Side-chain replacements in an antibody Fv directed at an AlpA family regulator

The target was an AlpA family transcriptional regulator from Sutterellaceae.

Target sequence: MDNTTLLMDQAAVAAFMGISVTTFKHRRYSDKTRFPKPVEGLSAKLYWKREDIRKYVDGLGYLTEAAGQQTTTEPKSA

Starting heavy (HC) and light (LC) variable domains, each numbered sequentially: VH: QVQLQESGPGLVQPSQSLSITCTVSGFSFSDRFYHWVRQSPGKGLEWLGVIADDDDTVYNAAFISRLSISKDNSKSQVFFKMNSLQTNDTAIYFCVRLDEDKGALAYWGQGTLVTVSA VL: DVLMTQTPLSLPVSLGDQASISCRSSQTLYRRGIPMYLEWYLQKPGQSPKLLIYKASNRFSGVPDRFSGSGSGTDFTLKISRVEAADLGVYYCFQSFHDPLTFGGGTKLEIK

The predicted pose of the binder on its target:
């Protein structure tokens, strides 16, 4: 079964990522070159393929682990 | 210098609508995020909503039924409208621009006091 | 809504003291791969809030290095290594990790 049949609107993407809708919009803007593009031509309302969002989130985690760097700003205790 | 100036009515009677205009200067207005925040003695600082770079809006659920945010790029203005004001809506209302690179509410107007009184 | 609880409510200090202000969120602000969207603001009497710290630990432009933010998950701290008169006022934490975006109740930094 191809996961491309699963579509998420902004609220669903934000929930999938575990963040506010406001922060989802902000990340999409600030990380525009990497953030998955919405499905073209569907409607005025934006939708994303779940698999594309999953790959994006997984890529953030993989990059952090592989590079040995945090992509978050979580401070560590000194 | 980024400057935001709120212009509002000052005094409003209960059940009336509030309209505030935020005029933005010293920076490119378009494709930016503009937030509205209010401050009152009873509830402190409250986030009300945002108009995003693509003109889409996100509202605090507590206010969504009576709040509307819009903008006019040609005038470099953001508009805030709230209906059905009550006395507990008395507050200083701020227009705030997001610093996009830092993801933070960095640029605040001076605020405009709105008093709701019979 | 995510509750942001600040302690203490009032922090009397002498100039030159170190000050430490706590902010606790009712839900975690941590997820691997996502910045911790926690900010600190200072509001002086009659002024708008001014951004000090963003993403938990980063100083905003022009903020002196005596200000530092730390913490993770639900527990966050703002430290001022040497309080100056210009630092007096009310400090707020703020989160944009969860809907709706919420502020802490404030901590007043004041002389003795």
């Amino acid at each position: 079964m191809d996961n491309t049949t699963l579509l998420m609107d902004q609220a669903a993407v934000a929930a999938f990522m575990g963040i506010s809708v406001t922060t989802f919009k902000h990340r999409r803007y600030s990380d525009k070159t990497r953030f998955p593009k919405p499905v073209e031509g569907l409607s005025a309302k934006l939708y994303w393929k779940r698999e594309d969002i999953r790959k994006y989130v997984d890529g953030l985690g993989y990059l952090t682990e592989a590079a040995g760097q945090q992509t978050t700003t979580e401070p560590k205790s000194a | 210098q980024v400057q935001l100036q709120e212009s509002g009515p000052g005094l409003v009677q209960p059940s009336q609508s509030l309209s505030i205009t935020c005029t933005v200067s010293g920076f490119s207005f378009s494709d930016r995020f503009y937030h509205w925040v209010r401050q009152s003695p009873g509830k402190g600082l409250e986030w009300l909503g945002v108009i995003a770079d693509d003109d889409d809006t996100v509202y605090n659920a507590a206010f969504i039924s009576r709040l509307s945010i819009s903008k006019d790029n040609s005038k470099s203005q953001v508009f805030f409208k709230m209906n059905s004001l009550q006395t507990n809506d008395t507050a200083i209302y701020f227009c705030v621009r997001l610093d996009e690179d830092k993801g933070a509410l960095a640029y605040w107007g001076q605020g405009t006091l709105v008093t709701v009184s019979a | 809504d995510v509750l942001m609880t600040q302690t203490p409510l009032s922090l009397p200090v002498s100039l030159g003291d170190q000050a430490s202000i706590s902010c606790r969120s009712s839900q975690t602000l941590y997820r691997r791969g996502i910045p911790m969207y926690l900010e600190w603001y200072l509001q002086k009497p009659g002024q708008s809030p001014k951004l000090l710290i963003y993403k938990a630990s980063n100083r905003f432009s022009g903020v002196p290095d005596r200000f530092s933010g730390s913490g993770s998950g639900t527990d966050f701290t703002l430290k001022i290594s040497r309080v100056e008169a210009a630092d007096l006022g009310v400090y707020y934490c703020f989160q944009s990790f969860h809907d709706p975006l919420t502020f802490g109740g404030g901590t007043k930094l004041e002389i003795k």

All structures and effects on binding described here were computed, and none was measured.

With HC valine 58 and LC aspartate 99 both changed to tyrosine, the first variant was expected to fall far short of its parent, the starting design. HC Val58 had rested against target Val21 and Lys25, while LC Asp99 lay on target Ser20 and hydrogen-bonded to the Val21 backbone. No reliable complex emerged, and either ring may have crowded this patch.

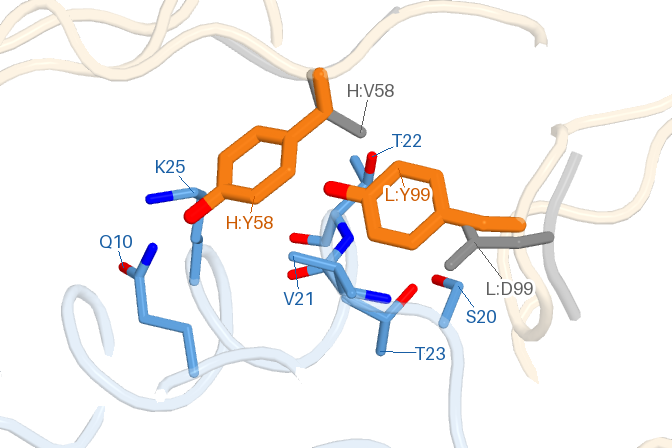
LC aspartate 99 and HC valine 58 to tyrosine, overlaid on the parent pose near target Ser20, Val21 and Lys25, with old side chains gray, new ones orange and target residues blue. The close-ups each come from a single predicted structure, whose polar contacts are dashed; the discussion ignores those that don't recur across predictions.

The LC isoleucine 34 to lysine variant was modelled as a far weaker binder, with no dependable placement on the target. LC Ile34 in CDR-L1 had only grazed target Met17, Ile19 and Arg27, but a positive charge plausibly sat badly between two hydrophobic residues and an arginine.

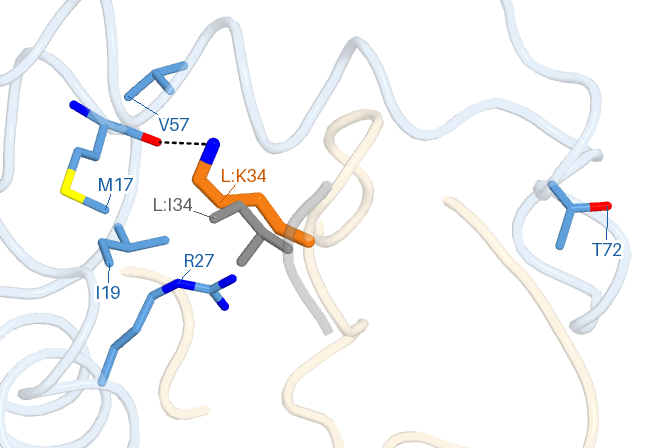
LC isoleucine 34 to lysine, with target Met17, Ile19 and Arg27.

Changing LC tyrosine 37 to histidine and LC aspartate 99 to serine appeared to leave predicted affinity much lower. LC Tyr37 had contacted target Thr23 and hydrogen-bonded to Arg27. Shorter side chains might have missed that bond or the one from LC Asp99 to target Val21, although the binding mode was too uncertain to tell.

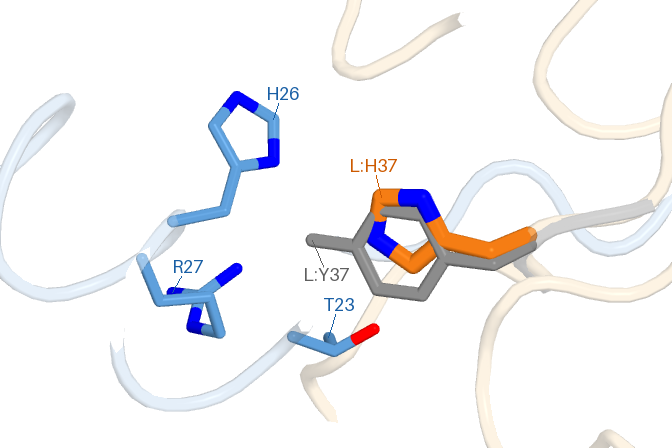
LC tyrosine 37 to histidine, overlaid on the parent pose near target Thr23, His26 and Arg27.

Replacement of HC phenylalanine 33 with tyrosine and LC isoleucine 34 with proline was predicted to weaken binding greatly. HC Phe33 had nestled against target Lys25, His26 and Tyr29, where an added hydroxyl might not fit, and proline could have distorted CDR-L1. The complex could not be modelled with confidence, and the two effects were not separated.

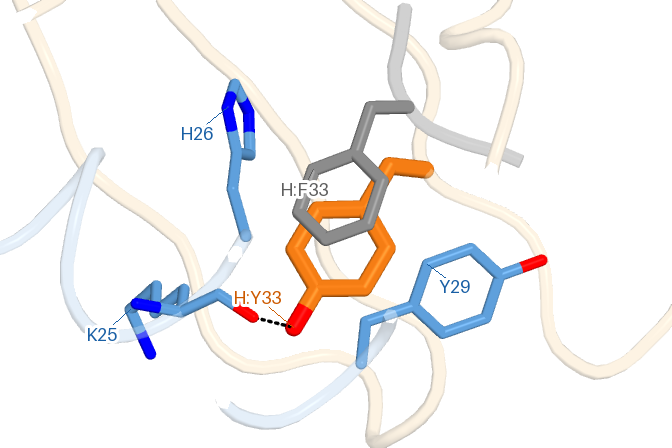
HC phenylalanine 33 to tyrosine, with target Lys25, His26 and Tyr29.

Given LC tyrosine 30 to tryptophan and LC aspartate 99 to leucine, the next variant was expected to bind far less well, and its position was again unresolved. LC Tyr30 had made no lasting target contact, whereas leucine could not supply the side-chain hydrogen bond of LC Asp99. Suspicion fell on that recurring position, although it was never changed alone.

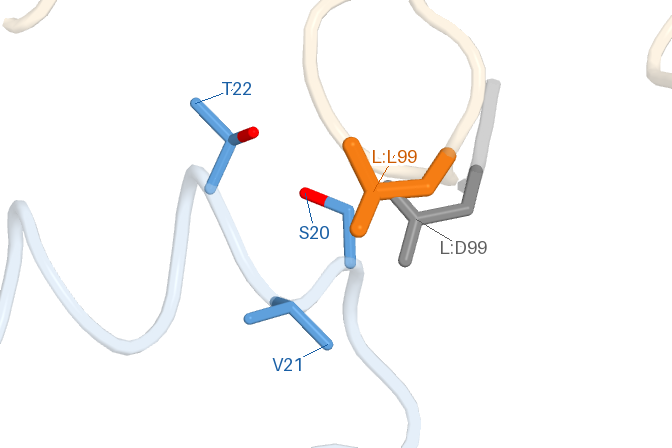
LC aspartate 99 to leucine, overlaid on the parent pose near target Ser20, Val21 and Thr22.

The variant combining LC arginine 32 to histidine with LC phenylalanine 97 to tryptophan was modelled as a much poorer binder. LC Arg32 had formed a salt bridge with target Glu65, and LC Phe97 had lain against target Ile19, its backbone bonded to that of Ser20. Lost charge or added bulk could explain why no credible complex was obtained. The starting design remained the parent.

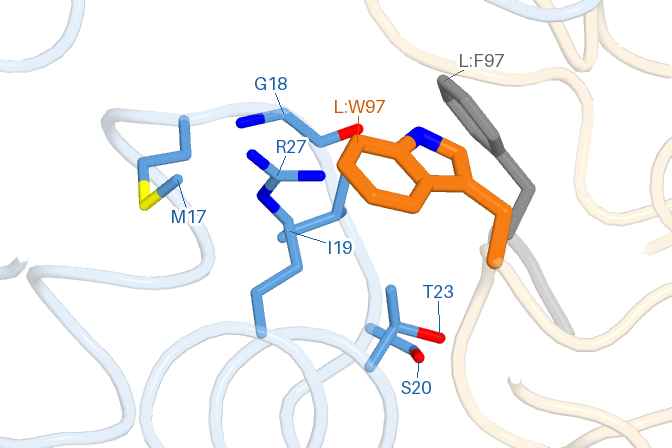
LC phenylalanine 97 to tryptophan, overlaid on the parent pose near target Gly18, Ile19 and Ser20.

Changing HC glutamate 100 to threonine and LC phenylalanine 97 to histidine appeared to leave predicted affinity higher. HC Thr100 stayed against target Tyr29 but lost the backbone hydrogen bond to His26. LC His97 gave up the contact with target Ile19, kept the backbone pairing with Ser20 and added a hydrogen bond to the Gly18 backbone, suggesting that a polar ring suited this exposed loop. The Fv also shifted, bringing LC Tyr37 onto target Ile19. Neither replacement could be credited alone, and both passed into the new parent.

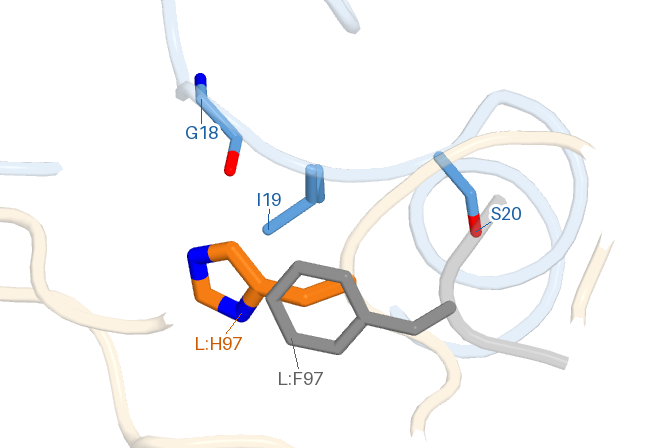
LC phenylalanine 97 to histidine, with target Gly18, Ile19 and Ser20.

Replacement of HC aspartate 53 with leucine and LC proline 35 with tyrosine was predicted to weaken binding, and the pair was set aside. HC Leu53 met target Tyr29 just as the aspartate had. LC Pro35 had rested on target Tyr62, whereas the tyrosine merely brushed Arg27. Losing that contact, or the rigidity of proline, was a possible cause, although LC Arg32 now reached target Tyr62.

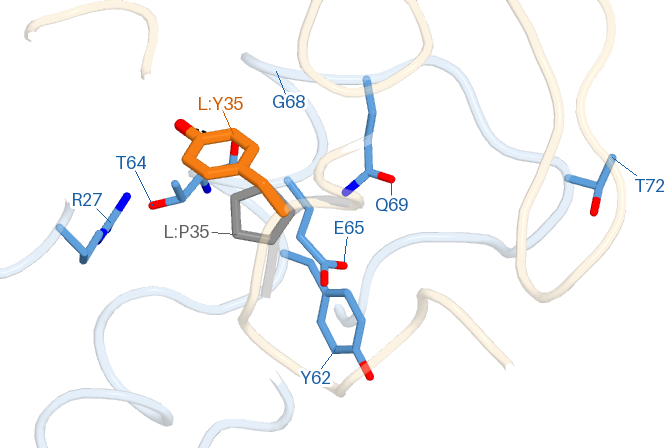
LC proline 35 to tyrosine, with target Arg27, Tyr62 and Glu65.

With HC aspartate 56 changed to tyrosine, the variant was expected to fall short of the parent. A salt bridge from CDR-H2 to target Lys25 gave way to simple packing, and HC Val58 lost touch with the same lysine. HC Asp54 took up a salt bridge there, apparently without compensating. A small polar partner seemed to suit target Lys25 better than a bulky ring.

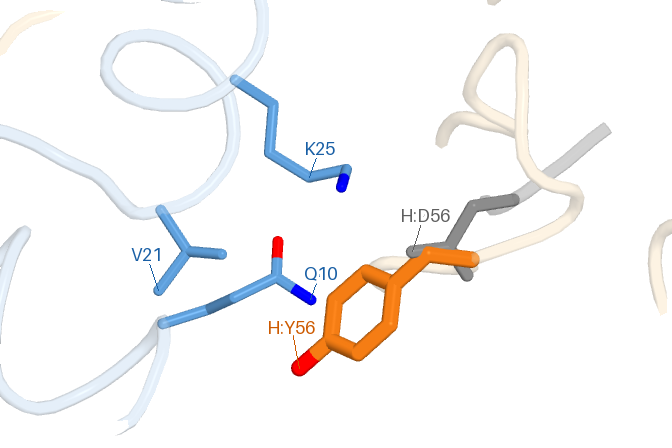
HC aspartate 56 to tyrosine, with target Gln10, Val21 and Lys25.

The LC asparagine 58 to leucine variant was modelled as about the same in binding and was not retained. This CDR-L2 position skimmed target Thr72 before and Gln69 afterwards, so its chemistry probably mattered little.

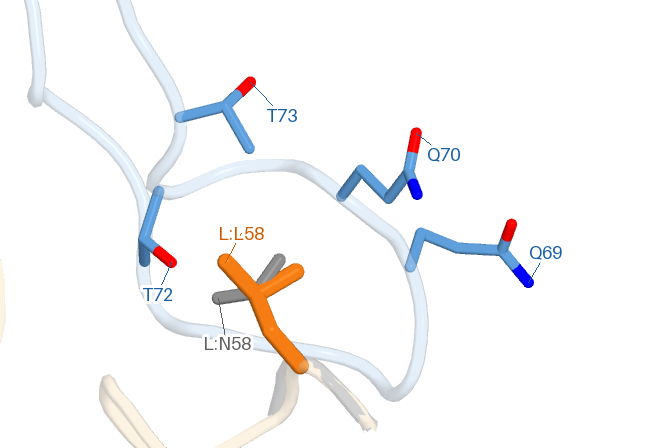
LC asparagine 58 to leucine, with target Gln69 and Thr72.

Changing HC aspartate 31 to arginine seemed to leave predicted affinity where it was, and the parent was kept. Both residues leaned on target Tyr29 and hydrogen-bonded to it through their own backbone. Such a bond does not require a particular side chain, which probably explained the tolerance of charge reversal.

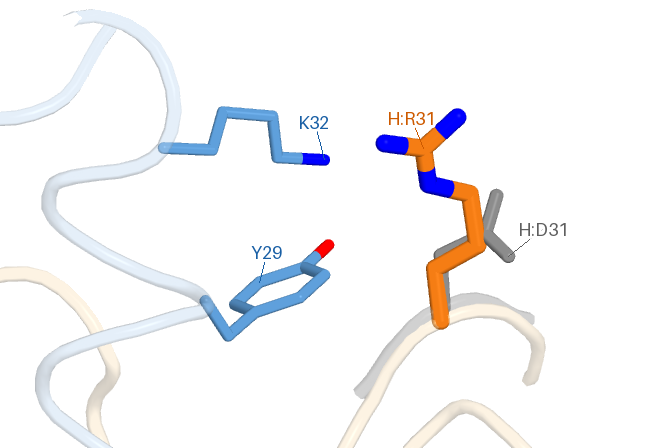
HC aspartate 31 to arginine, with target Tyr29 and Lys32.

Replacement of LC glycine 33 with asparagine was predicted to strengthen binding. The glycine had made only glancing contact with target Val57, Leu60 and Tyr62. Asparagine settled against Val57 and hydrogen-bonded to the backbone of Val57 and Asp58. These target residues lie near the end of a helix, where carbonyl groups often lack partners and could plausibly accept an amide donor. This variant became the parent.

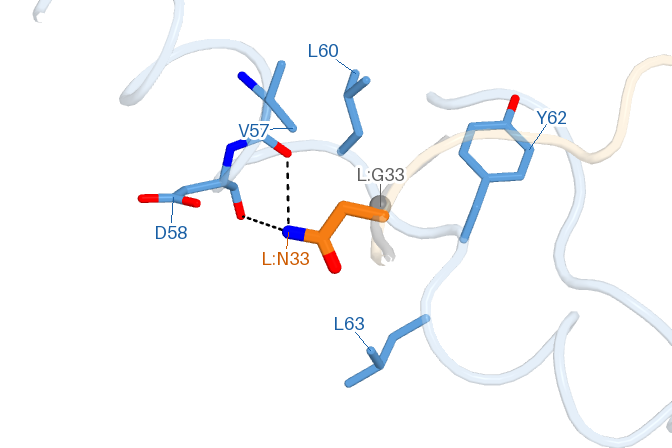
LC glycine 33 to asparagine, with target Val57, Asp58 and Leu60.

Given HC aspartate 53 to tyrosine, the variant was expected roughly to equal the parent, and it was not adopted. The ring contacted target Tyr29, as aspartate and leucine had. HC Thr100 gained a contact with target Ser30 while HC Arg32 lost its hydrogen bond to Tyr29, changes that may have cancelled.

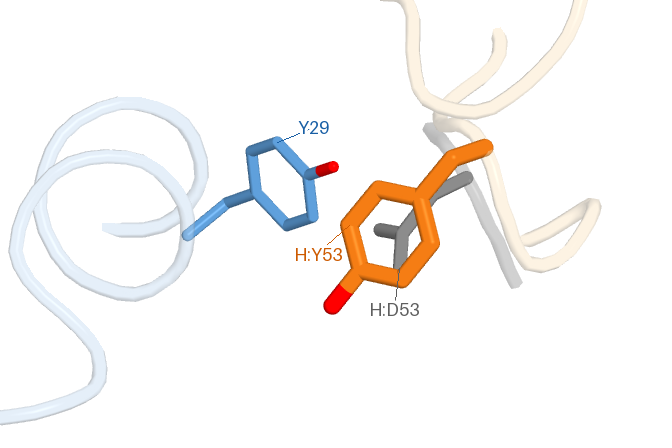
HC aspartate 53 to tyrosine, with target Tyr29.

The variant carrying HC aspartate 56 to serine and HC threonine 100 to lysine was modelled as no different overall, so the parent stood. HC Ser56 held target Lys25 by a hydrogen bond instead of a salt bridge. HC Lys100 remained on target Tyr29 and bonded to Ser30 through its own backbone, while LC Asn33 lost its bond to target Asp58. A small polar residue might therefore suffice at HC position 56, unless the lysine masked a loss.

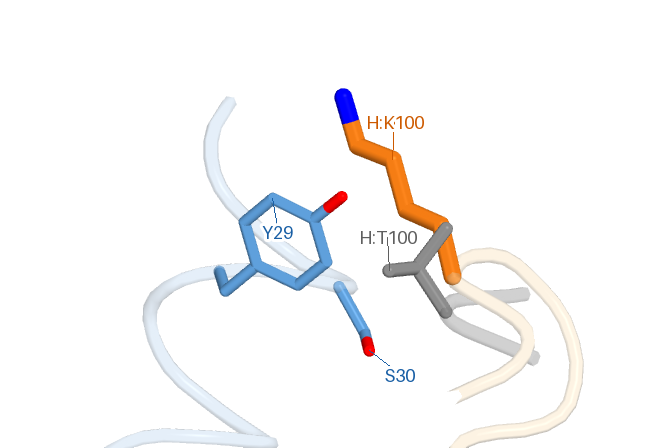
HC threonine 100 to lysine, with target Tyr29 and Ser30.

Changing HC glycine 103 to isoleucine appeared to leave predicted affinity higher. This CDR-H3 glycine had no persistent target contact, whereas isoleucine fitted against target His26, Arg27 and Ser30, presumably filling empty space along the helix. The Fv shifted, the HC Thr100 backbone bonded to target Ser30, and LC Tyr37 drew against Arg27. The replacement was carried into the new parent.

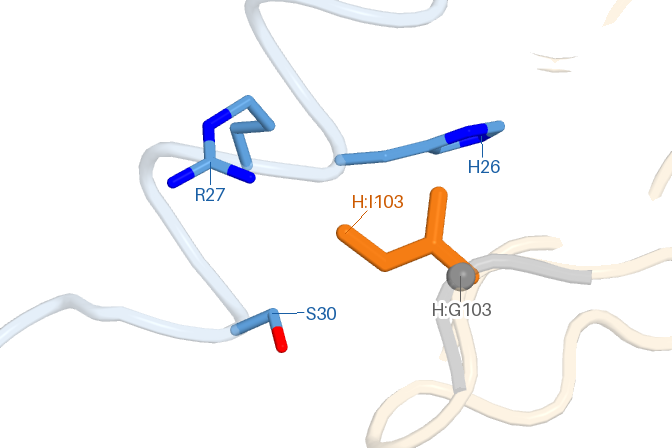
HC glycine 103 to isoleucine, with target His26, Arg27 and Ser30.

Replacement of LC isoleucine 34 with tyrosine was predicted to weaken binding greatly and was discarded. The isoleucine now sat against target Met17 and Val57. Tyrosine kept both contacts, reached Ile19, Arg27 and Leu60, and hydrogen-bonded to the Met17 backbone. However, LC Arg32 lost a salt bridge with target Asp58, LC Asn33 no longer lay against target Val57, and LC Tyr37 left target Ile19. The ring may have displaced its neighbours at a cost that new hydrogen bonds did not repay.

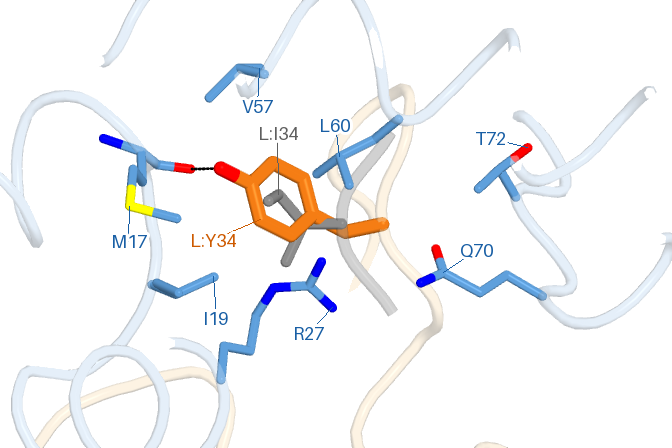
LC isoleucine 34 to tyrosine, with target Met17, Ile19, Arg27 and Val57.

With LC tyrosine 37 changed to tryptophan, the variant was expected to bind less well than the parent. Tyrosine had spanned target Ile19, Thr23 and Arg27 and hydrogen-bonded to the arginine, but tryptophan retained only Thr23. The shape and hydroxyl of tyrosine appeared to matter, consistent with the earlier histidine-containing variant.

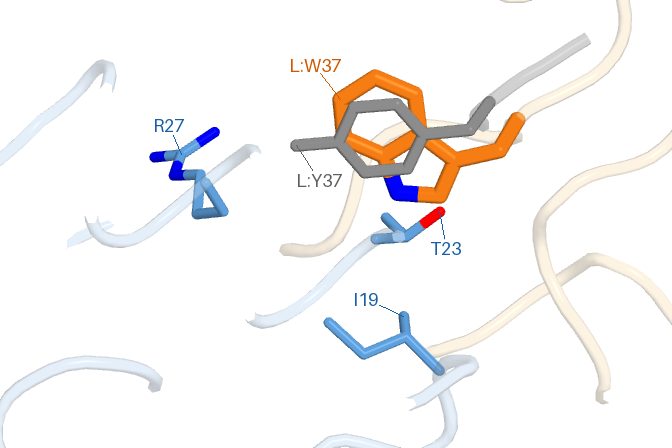
LC tyrosine 37 to tryptophan, with target Ile19, Thr23 and Arg27.

The best design was therefore the parent carrying HC Thr100, HC Ile103, LC Asn33 and LC His97. Its interface was modelled with confidence, and it was predicted to bind far better than the starting design.

Final sequences: VH: QVQLQESGPGLVQPSQSLSITCTVSGFSFSDRFYHWVRQSPGKGLEWLGVIADDDDTVYNAAFISRLSISKDNSKSQVFFKMNSLQTNDTAIYFCVRLDTDKIALAYWGQGTLVTVSA VL: DVLMTQTPLSLPVSLGDQASISCRSSQTLYRRNIPMYLEWYLQKPGQSPKLLIYKASNRFSGVPDRFSGSGSGTDFTLKISRVEAADLGVYYCFQSHHDPLTFGGGTKLEIK

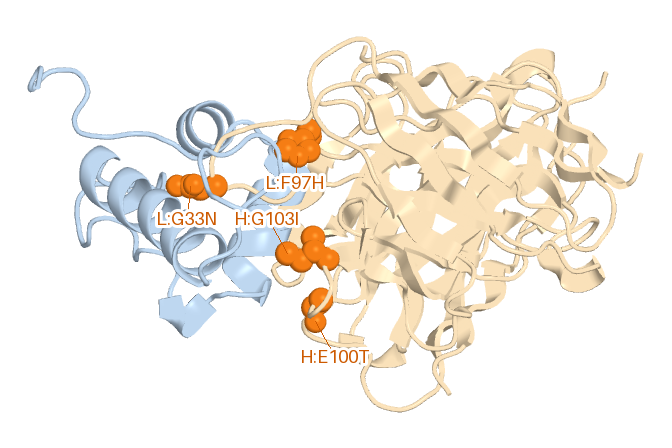
The final complex, with the target pale blue, the binder pale orange and side chains differing from the start as orange spheres.

The predictions favored a binder that covered the target helix from Val21 to Ser30, the preceding loop and the patch around Met17 and Val57. Along the helix, they favored a branched hydrophobic residue at HC position 103, tyrosine at LC position 37 beside target Arg27, and aspartate, or perhaps serine, at HC position 56 opposite target Lys25. The target backbone offered hydrogen bonds to LC Asn33 and LC His97, although the histidine was only tested in a pair. LC position 34 was best left as isoleucine, compact and nonpolar. HC Phe33, LC Arg32, LC Pro35 and LC Asp99 appeared worth keeping on the weaker evidence of double replacements, while HC positions 31 and 53 and LC position 58 tolerated change without gain. The predictions argued against lysine at LC position 34 and against larger rings there, at LC position 37 or at HC position 56, even where a ring touched more of the target.